Antibody contacts on an arginine-rich S4 domain

Near the middle of this site stands an arginine of the target, held by two acidic side chains of the antibody while a leucine rests against it. The target is an RNA-binding S4 domain-containing protein from Alphaproteobacteria, and the sequence shown may be one domain of it. The binder is an antibody Fv, made of a heavy-chain variable domain (HC) and a light-chain variable domain (LC). The structures and the effects on binding were all computed from models, and none has been tested by experiment.

Target sequence: MPETPTEGLRLDKWLWRARFFKTRGLAAKTAEKGFRLNGERSRKTHALVRPGDVLTFRQGAEVRVVRVRALGTRRGPAPEAATLFEDLDPPTAGAGR
Starting binder, HC and LC: VH: EVQLVESGGGLIQPGGSLRLSCAASGFSFSVKEMSWVRQAPGKGLEWVSVINSFGRTYYADSVKGRFTISRDNSKNTLYLQMSSLRAEDTAVYYCARDELIGFDYWGQGTMVTVSS VL: DIQMTQSPFTLSASVGDRVTITCRASQSILNDLNWYQQKPGKAPKLLIYAADILQSGVPSRFSGSESGTDFTLTISSLQPEDFATYYCQQDKTYPLTFGQGTKVEIK

Here is the predicted structure of the unmutated complex.
């Protein structure tokens, strides 16, 4: 049964679709250790994300801040996955930014 | 490199007001949560206030109604407006970055002394 | 509000000793517990977050663990640069709160 894109998508599934994690399991485990949704702290891996939401989460040693642009329909190749988000805090977008 | 530099500390009489600033550089300031943490001489750490990237603020009970945290993202600057100061507010005030879990960078602090 | 109770307040140890510092939360904080090191005249430095995850650049002799509301910072073999004051801090709910600190001194 497909997810309802306008209603939202589970955080762990979206992180996996956007290729932040190789598996949903890794995404879920990372989210259980804490993330922020629109500035509010959460650990609910089943939290729904929607276009416009801002997520803060750990990816390995990095902290990522992204805006959800779209929910997508599948885990596609990297160029497709990159269209699902806007990176608000790119790791090295210039001299130490 | 990440840098946080506090300023605006000094000696003030009880009941007075003071504004602290924290100049940030080396990171995307506007998307980070920022806190003030203080430490009275010879004492432990006390969290004072936080402002998140959406502008929502929280305060320790000891400073509610007297202190106001704010930020100016165009200047990469965090502020703490302190009013109705008391002797027990005497402390080094640190600016700290909240990197999701924990305060990963701190300034060197600015000293506020509240004394007659 | 969540109180964090550290013990001991002061600890005397020699280089090479295994050092254990305990922090107790007054209610469940899951694993939302951080550890900081502070040397005199310096700002605190983050050592461990999420109870047991080592911050980048922190030596592996530092480790954290949890059991219920009890949290432990361990230094497996104390080095000269480890003489400092250590603080735990919960970040589960506002207001954020620190333990009172544990000063590790030369025996």
């Amino acid at each position: 049964m497909p997810e309802t894109p306008t209603e939202g998508l589970r955080l762990d599934k979206w992180l996996w679709r956007a290729r932040f994690f190789k598996t949903r399991g890794l995404a879920a485990k990372t989210a259980e250790k804490g993330f922020r949704l629109n500035g509010e702290r959460s650990r609910k891996t089943h939290a729904l994300v929607r276009p416009g939401d801002v997520l803060t989460f750990r990816q390995g040693a990095e902290v990522r801040v992204v805006r959800v642009r779209a929910l997508g329909t599948r885990r596609g190749p990297a160029p497709e996955a990159a269209t699902l988000f806007e990176d608000l805090d790119p790791p090295t977008a210039g001299a130490g930014r | 490199e990440v840098q946080l530099v506090e300023s605006g500390g000094g000696l003030i009489q009880p009941g007075g007001s003071l504004r602290l600033s924290c100049a940030a550089s080396g990171f995307s300031f506007s998307v980070k949560e920022m806190s003030w943490v203080r430490q009275a001489p010879g004492k432990g750490l006390e969290w004072v206030s936080v402002i998140n990237s959406f502008g929502r603020t929280y305060y320790a009970d000891s400073v509610k109604g007297r202190f106001t945290i704010s930020r100016d993202n165009s200047k990469n600057t965090l502020y703490l407006q302190m009013s109705s100061l008391r002797a027990e507010d005497t402390a080094v005030y640190y600016c700290a970055r909240d990197e999701l879990i924990g305060f990963d960078y701190w300034g060197q602090g600015t000293m506020v002394t509240v004394s007659s | 509000d969540i109180q964090m109770t550290q013990s001991p307040f002061t600890l005397s140890a020699s280089v090479g000793d295994r050092v254990t510092i305990t922090c107790r939360a007054s209610q469940s904080i899951l694993n939302d517990l951080n550890w900081y090191q502070q040397k005199p005249g310096k700002a605190p430095k983050l050592l461990i977050y999420a109870a047991d995850i080592l911050q980048s650049g922190v030596p592996s002799r530092f480790s954290g663990s949890e059991s219920g509301t009890d949290f432990t910072l361990t230094i497996s073999s104390l080095q000269p640069e480890d003489f400092a004051t250590y603080y735990c801090q919960q970040d589960k709910t506002y207001p954020l709160t620190f333990g009172q600190g544990t000063k590790v001194e030369i025996k």

Residues are numbered sequentially along each chain shown. The arginine is the target's Arg36. In the starting design, HC Glu33 and HC Asp98 formed salt bridges with it, and Asp98 also reached the target's Arg41. HC Leu100, in CDR-H3, lay against the target's Phe35, Arg36, Thr56, Phe57, Arg58 and Val63, and its backbone hydrogen-bonded to Arg36. HC Phe54, in CDR-H2, covered the target's Asn38, Gly39 and Val54, while HC Arg56 paired with Glu40. Each design below placed one or more replacements in the best design so far, and they were carried forward only if predicted binding improved.

The first design combined HC K32H and HC E33P, both in CDR-H1, with LC D32F in CDR-L1, and it was predicted to bind worse. HC Lys32 had formed a salt bridge with the target's Asp89, where His32 made a hydrogen bond and some packing. HC Glu33 lost its salt bridge with Arg36, although Pro33 still touched that residue. LC Asp32 had paired with Arg43, while Phe32 merely lay against Arg43 and Gly34. Lost charge pairing is a likely reason, but the three effects cannot be separated. The starting design remained the best design so far.

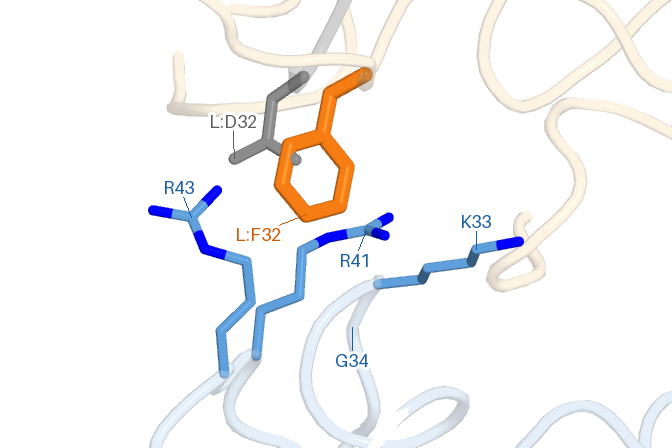
LC D32F beside the target's Lys33, Gly34, Arg41 and Arg43, with the old side chain gray, the new one orange and the target's residues blue. Here and below, any dashes link polar atoms that lie close in one sampled model; the discussion ignores those that don't recur across predictions.

LC N31E, also in CDR-L1, was predicted to be tolerated, with no real change in affinity. Asn31 had hydrogen-bonded to the target's Arg43. Glu31 made only slight contact with Lys33 and Arg43. Its negative charge should suit two basic neighbors, but the model showed no salt bridge, which may be why nothing was gained.

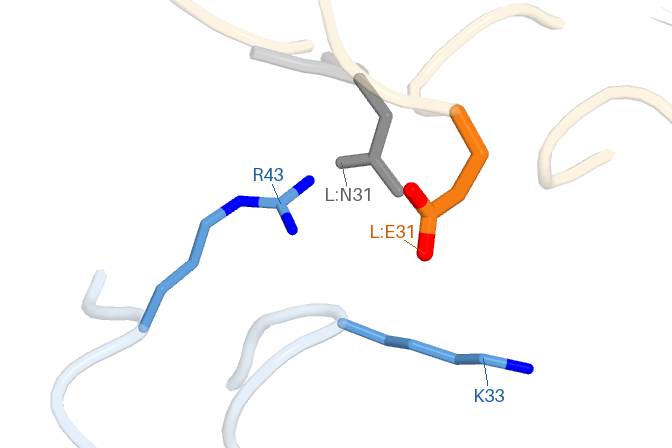
LC N31E beside the target's Lys33 and Arg43.

HC F54L in CDR-H2 was then paired with HC L100V in CDR-H3, and predicted affinity fell sharply. Phe54 had covered Asn38, Gly39 and Val54 of the target, and Leu100 had filled the greasy patch around Phe35, Phe57 and Val63. The new model was too uncertain for its contacts to be read. Both replacements made a hydrophobic side chain smaller, which may have cost contact, but this design could not say which mattered more.

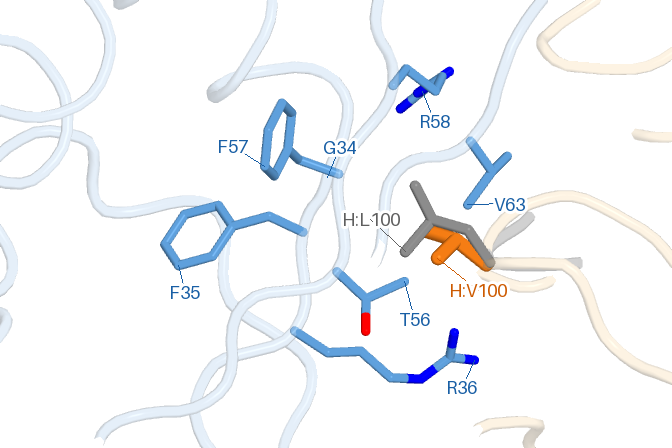
HC L100V beside the target's Gly34, Phe35, Arg36, Thr56, Phe57, Arg58 and Val63.

With HC F54R and HC D98G together, the modelled interface deteriorated. Arg54 kept contact with the target's Asn38 and hydrogen-bonded to it, but lost Gly39 and Val54. At position 98, in CDR-H3, aspartate had formed salt bridges with Arg36 and Arg41, and glycine left only a faint contact with Arg36. The loss of a negative charge between two arginines probably hurt, though the change at Phe54 may have contributed as well.

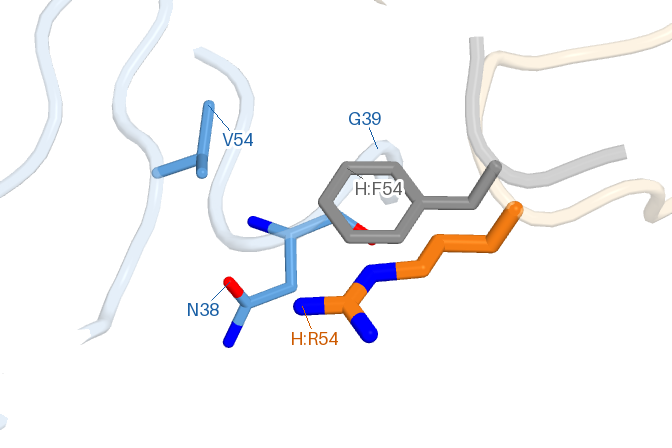
HC F54R beside the target's Asn38, Gly39 and Val54.

HC N52S in CDR-H2 and HC L100I in CDR-H3 made up the next design, which was predicted to be severely damaging. Asn52 had made only light contact with the target's Gly39 and Glu40, whereas Leu100 had been the broadest contact in the interface. Again the model gave no pose that could be trusted. Isoleucine matches leucine in size and polarity, so neither property explains the fall, and the share due to N52S is unknown.

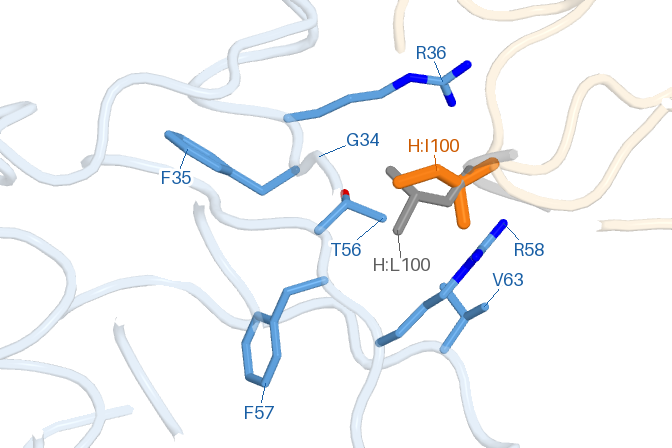
HC L100I beside the target's Gly34, Phe35, Arg36, Thr56, Phe57, Arg58 and Val63.

HC F54Q, tried alone, was predicted to bind worse. Gln54 still rested on the target's Asn38 but no longer covered Gly39 or Val54. HC Asn52 gained a hydrogen bond to Glu40, which evidently did not compensate in the prediction. A polar side chain is probably a poor substitute for an aromatic one beside Val54.

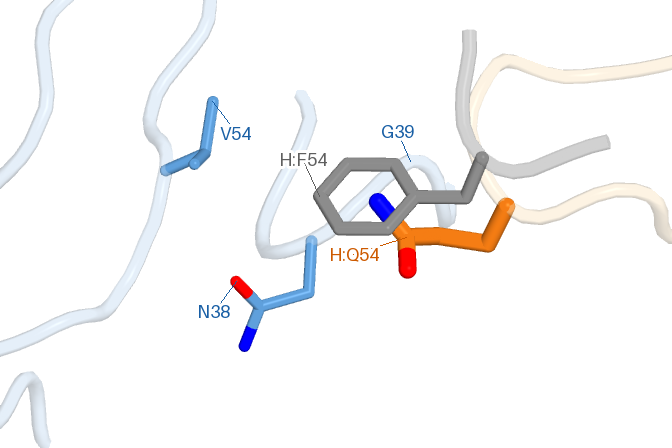
HC F54Q beside the target's Asn38, Gly39 and Val54.

HC S28T, a single replacement in CDR-H1, was predicted to be advantageous. Thr28 kept the hydrogen bond that Ser28 had made to the target's Asp89. The one new contact was elsewhere, where HC Glu99 came to lie against Arg97. The contacts therefore explain the gain only in part. Thr28 was carried forward in the new best design so far.

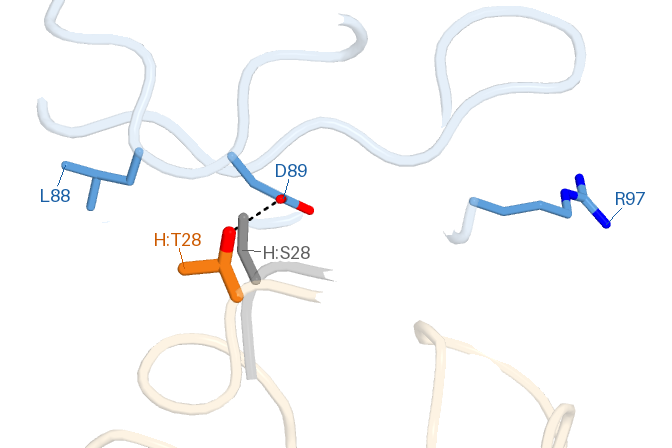
HC S28T beside the target's Leu88, Asp89 and Arg97.

HC E33H, HC N52M and LC D91N, the last in CDR-L3, left predicted affinity about where it was. Glu33 had by now formed salt bridges with both Arg36 and Arg41 of the target. His33 gave these up, but touched Arg36 and Gly39 and hydrogen-bonded to the backbone of Gly39. Met52 lost Asn52's own hydrogen bond to that backbone, and LC Asn91 lost a backbone hydrogen bond to Arg41. Gains and losses may have canceled, so the result does not show that each replacement was harmless.

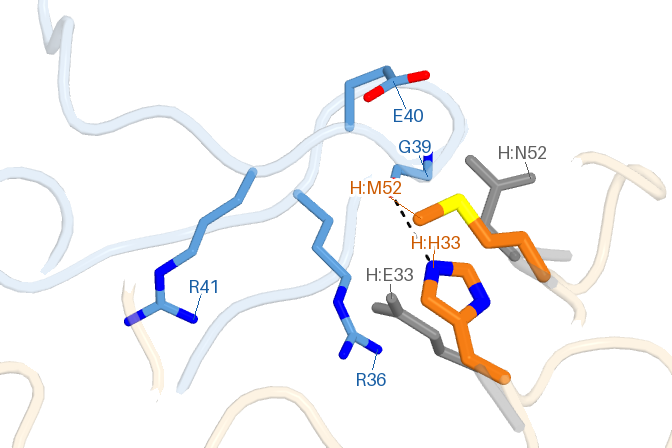
HC E33H and HC N52M beside the target's Arg36, Gly39, Glu40 and Arg41.

HC V31T, HC L100V and LC L96V were combined across CDR-H1, CDR-H3 and CDR-L3, and the design was predicted to bind far worse. HC Val31 had lain against the target's Val65 and Asp89, HC Leu100 had kept its broad greasy contact, and LC Leu96 had only brushed Arg41. No reliable pose came out of the model. Smaller or more polar side chains may have weakened the hydrophobic contacts, but the three cannot be told apart.

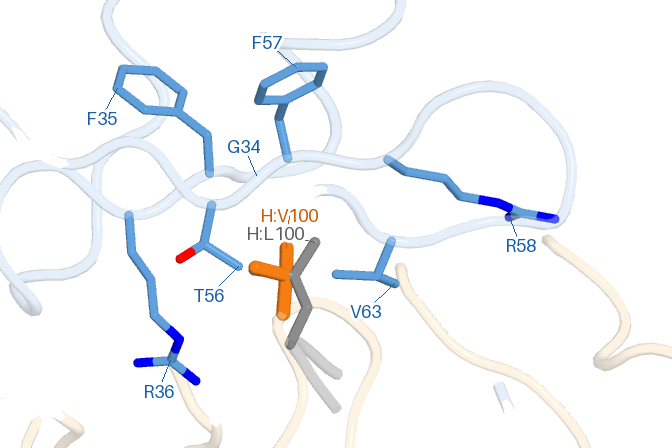
HC L100V, in a second setting, beside the target's Gly34, Phe35, Arg36, Thr56, Phe57, Arg58 and Val63.

HC G26D in CDR-H1, HC E99K in CDR-H3 and LC L30R in CDR-L1 came together, and predicted affinity rose. HC Glu99 had touched the target's Val63 and Arg97 but sat close to Asp89, which has the same charge. Lys99 kept the contact with Val63 and removed that clash of charges, a plausible source of the gain. HC Asp26 made no steady contact, and LC Arg30 still lay against Arg43 despite their like charges. No single replacement can be credited, and all three were carried forward.

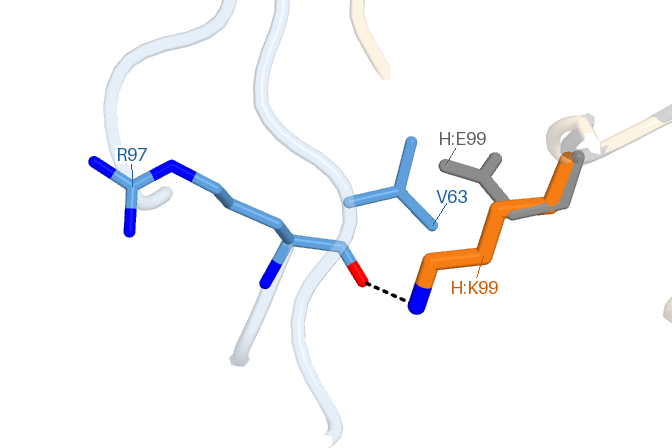
HC E99K beside the target's Val63 and Arg97.

HC L100P, made alone, was predicted to be highly damaging. Pro100 still met the target's Thr56 and Val63, but contact with Phe35, Arg36 and Phe57 was gone, as was the backbone hydrogen bond to Arg36. The smaller side chain probably covered too little of the greasy patch. Here the loss could be traced to position 100 itself.

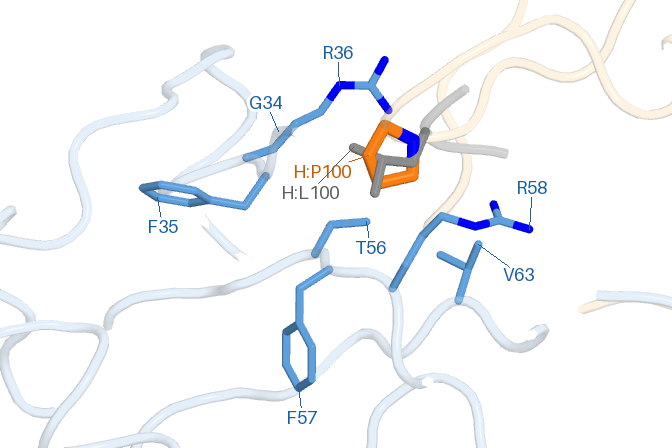
HC L100P beside the target's Gly34, Phe35, Arg36, Thr56, Phe57, Arg58 and Val63.

HC I101F in CDR-H3 joined LC N31D in CDR-L1, and the modelled interface improved. Ile101 had rested on the target's Arg58 alone, while Phe101 spread over Lys33, Gly34 and Arg58. LC Asp31 replaced a hydrogen bond to Arg43 with salt bridges to both Lys33 and Arg43, which Glu31 had not formed in the earlier design. Larger aromatic contact and added charge pairing could each have helped, and their shares are unknown. Both replacements were carried forward.

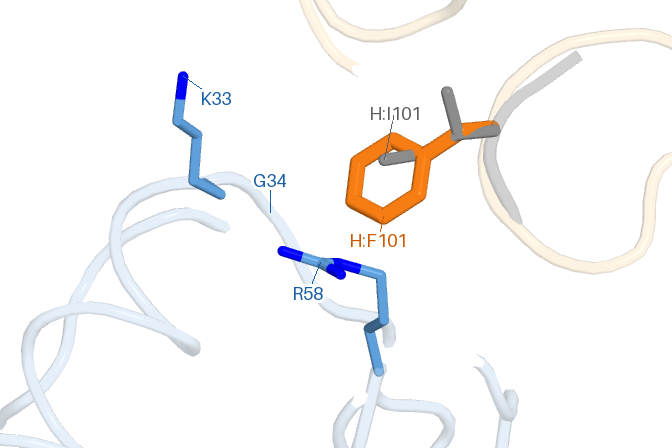
HC I101F beside the target's Lys33, Gly34 and Arg58.

HC N52E and HC F101N formed a pair whose predicted affinity fell steeply. Asn101 hydrogen-bonded to the target's Arg58 but lost the contact with Lys33 and Gly34. Glu52 gave up Asn52's hydrogen bond to the backbone of Gly39, and LC Asp31 lost its salt bridge with Lys33. A small polar side chain probably could not replace the broad aromatic one, though N52E may share the blame.

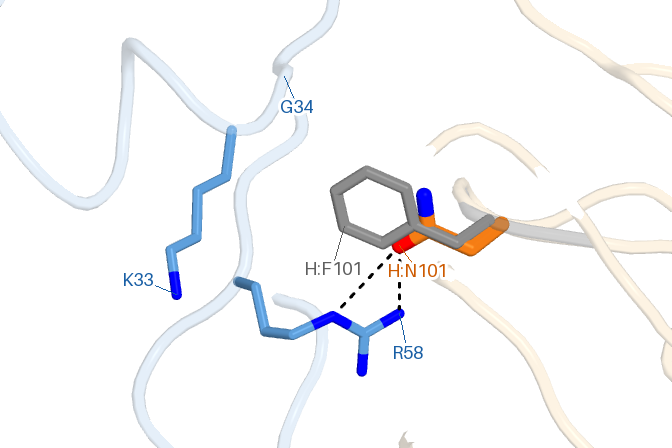
HC F101N beside the target's Lys33, Gly34 and Arg58.

HC F101W, tested by itself, was predicted to bind worse. Trp101 met the same three target residues as Phe101: Lys33, Gly34 and Arg58. What changed was nearby, where HC Leu100 lost its contact with Arg58. The extra bulk of tryptophan may have disturbed its neighbor.

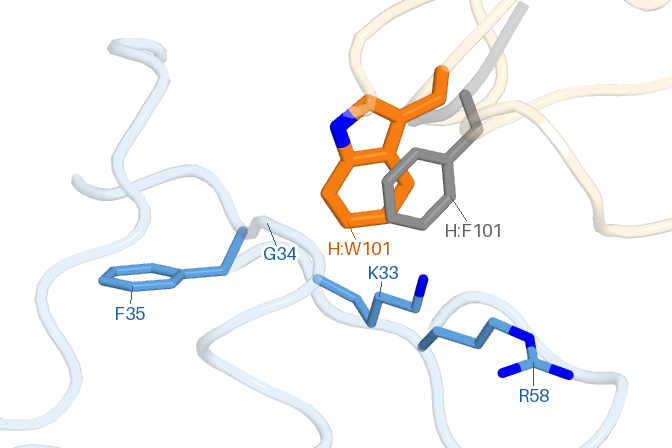
HC F101W beside the target's Lys33, Gly34, Phe35 and Arg58.

HC N52A and HC L100G were predicted to be very damaging together. Gly100 made backbone hydrogen bonds to the target's Arg36 and Arg41, yet with no side chain it lost all the packing of Leu100, and the whole pose shifted. Ala52 also lost the hydrogen bond to the backbone of Gly39. The missing hydrophobic side chain is the likelier main cause, but the pair was not separated.

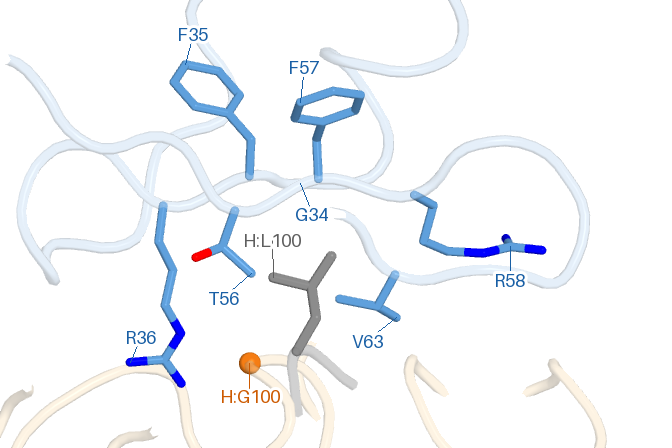
HC L100G beside the target's Gly34, Phe35, Arg36, Thr56, Phe57, Arg58 and Val63.

HC F54L returned, this time alone, and predicted affinity fell. Leu54 touched the target's Asn38 but not Gly39 or Val54. HC Asn52 lost its hydrogen bond to the backbone of Gly39 as well. Leucine is hydrophobic but smaller than phenylalanine and not aromatic, so it probably covered too little of this edge.

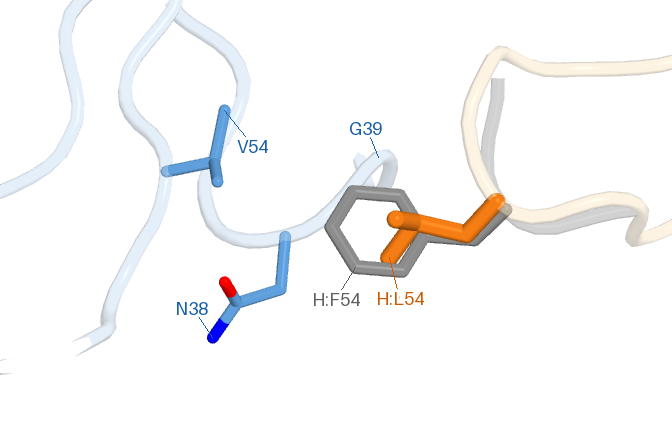
HC F54L beside the target's Asn38, Gly39 and Val54.

HC Y58V in CDR-H2 and LC Y49K in the light-chain framework were predicted to be tolerated, with affinity essentially unchanged. HC Tyr58 had made slight contact with the target's Glu40, and LC Tyr49 with Arg58. Neither new side chain made a steady contact, so little was there to lose. The best design so far stayed as it was.

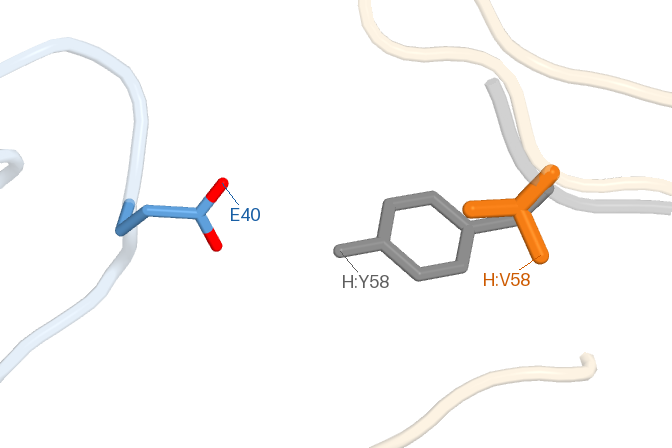
HC Y58V beside the target's Glu40.

The best design overall was therefore the one completed by HC I101F and LC N31D. It carried HC G26D, S28T, E99K and I101F with LC L30R and N31D, and was predicted to bind far better than the starting design.

Final binder, HC and LC: VH: EVQLVESGGGLIQPGGSLRLSCAASDFTFSVKEMSWVRQAPGKGLEWVSVINSFGRTYYADSVKGRFTISRDNSKNTLYLQMSSLRAEDTAVYYCARDKLFGFDYWGQGTMVTVSS VL: DIQMTQSPFTLSASVGDRVTITCRASQSIRDDLNWYQQKPGKAPKLLIYAADILQSGVPSRFSGSESGTDFTLTISSLQPEDFATYYCQQDKTYPLTFGQGTKVEIK

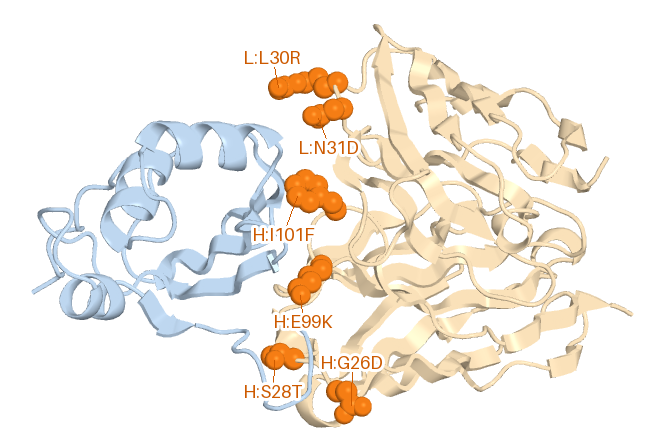
The whole final complex, with the target pale blue, the binder pale orange and the side chains that differ from the start shown as orange spheres.

What did this target want from a binder? Above all, the predictions favored leucine at HC 100, against the patch formed by Phe35, Thr56, Phe57 and Val63. Proline alone was highly damaging there, and valine, isoleucine and glycine each appeared in designs that fell just as sharply, though always with other replacements. At HC 54 they favored phenylalanine over Asn38, Gly39 and Val54, since leucine and glutamine each lost affinity alone. At HC 101 phenylalanine looked better than tryptophan, and probably better than isoleucine or asparagine, which were compared only in combinations.

Around the target's arginines, acidic side chains looked suitable: HC Asp98 for Arg36 and Arg41, and LC Asp31 and Asp32 for Arg43. HC Glu33 also paired with Arg36 and Arg41, but a design with histidine there held level, so its importance is less certain. Near Asp89, the predictions favored threonine at HC 28, and lysine at HC 32 and 99 fit the local charge, though neither lysine was tested alone. The things to avoid were shrinking HC Leu100 or HC Phe54, placing polar groups where they covered the greasy surface, and giving up several charge pairs at once.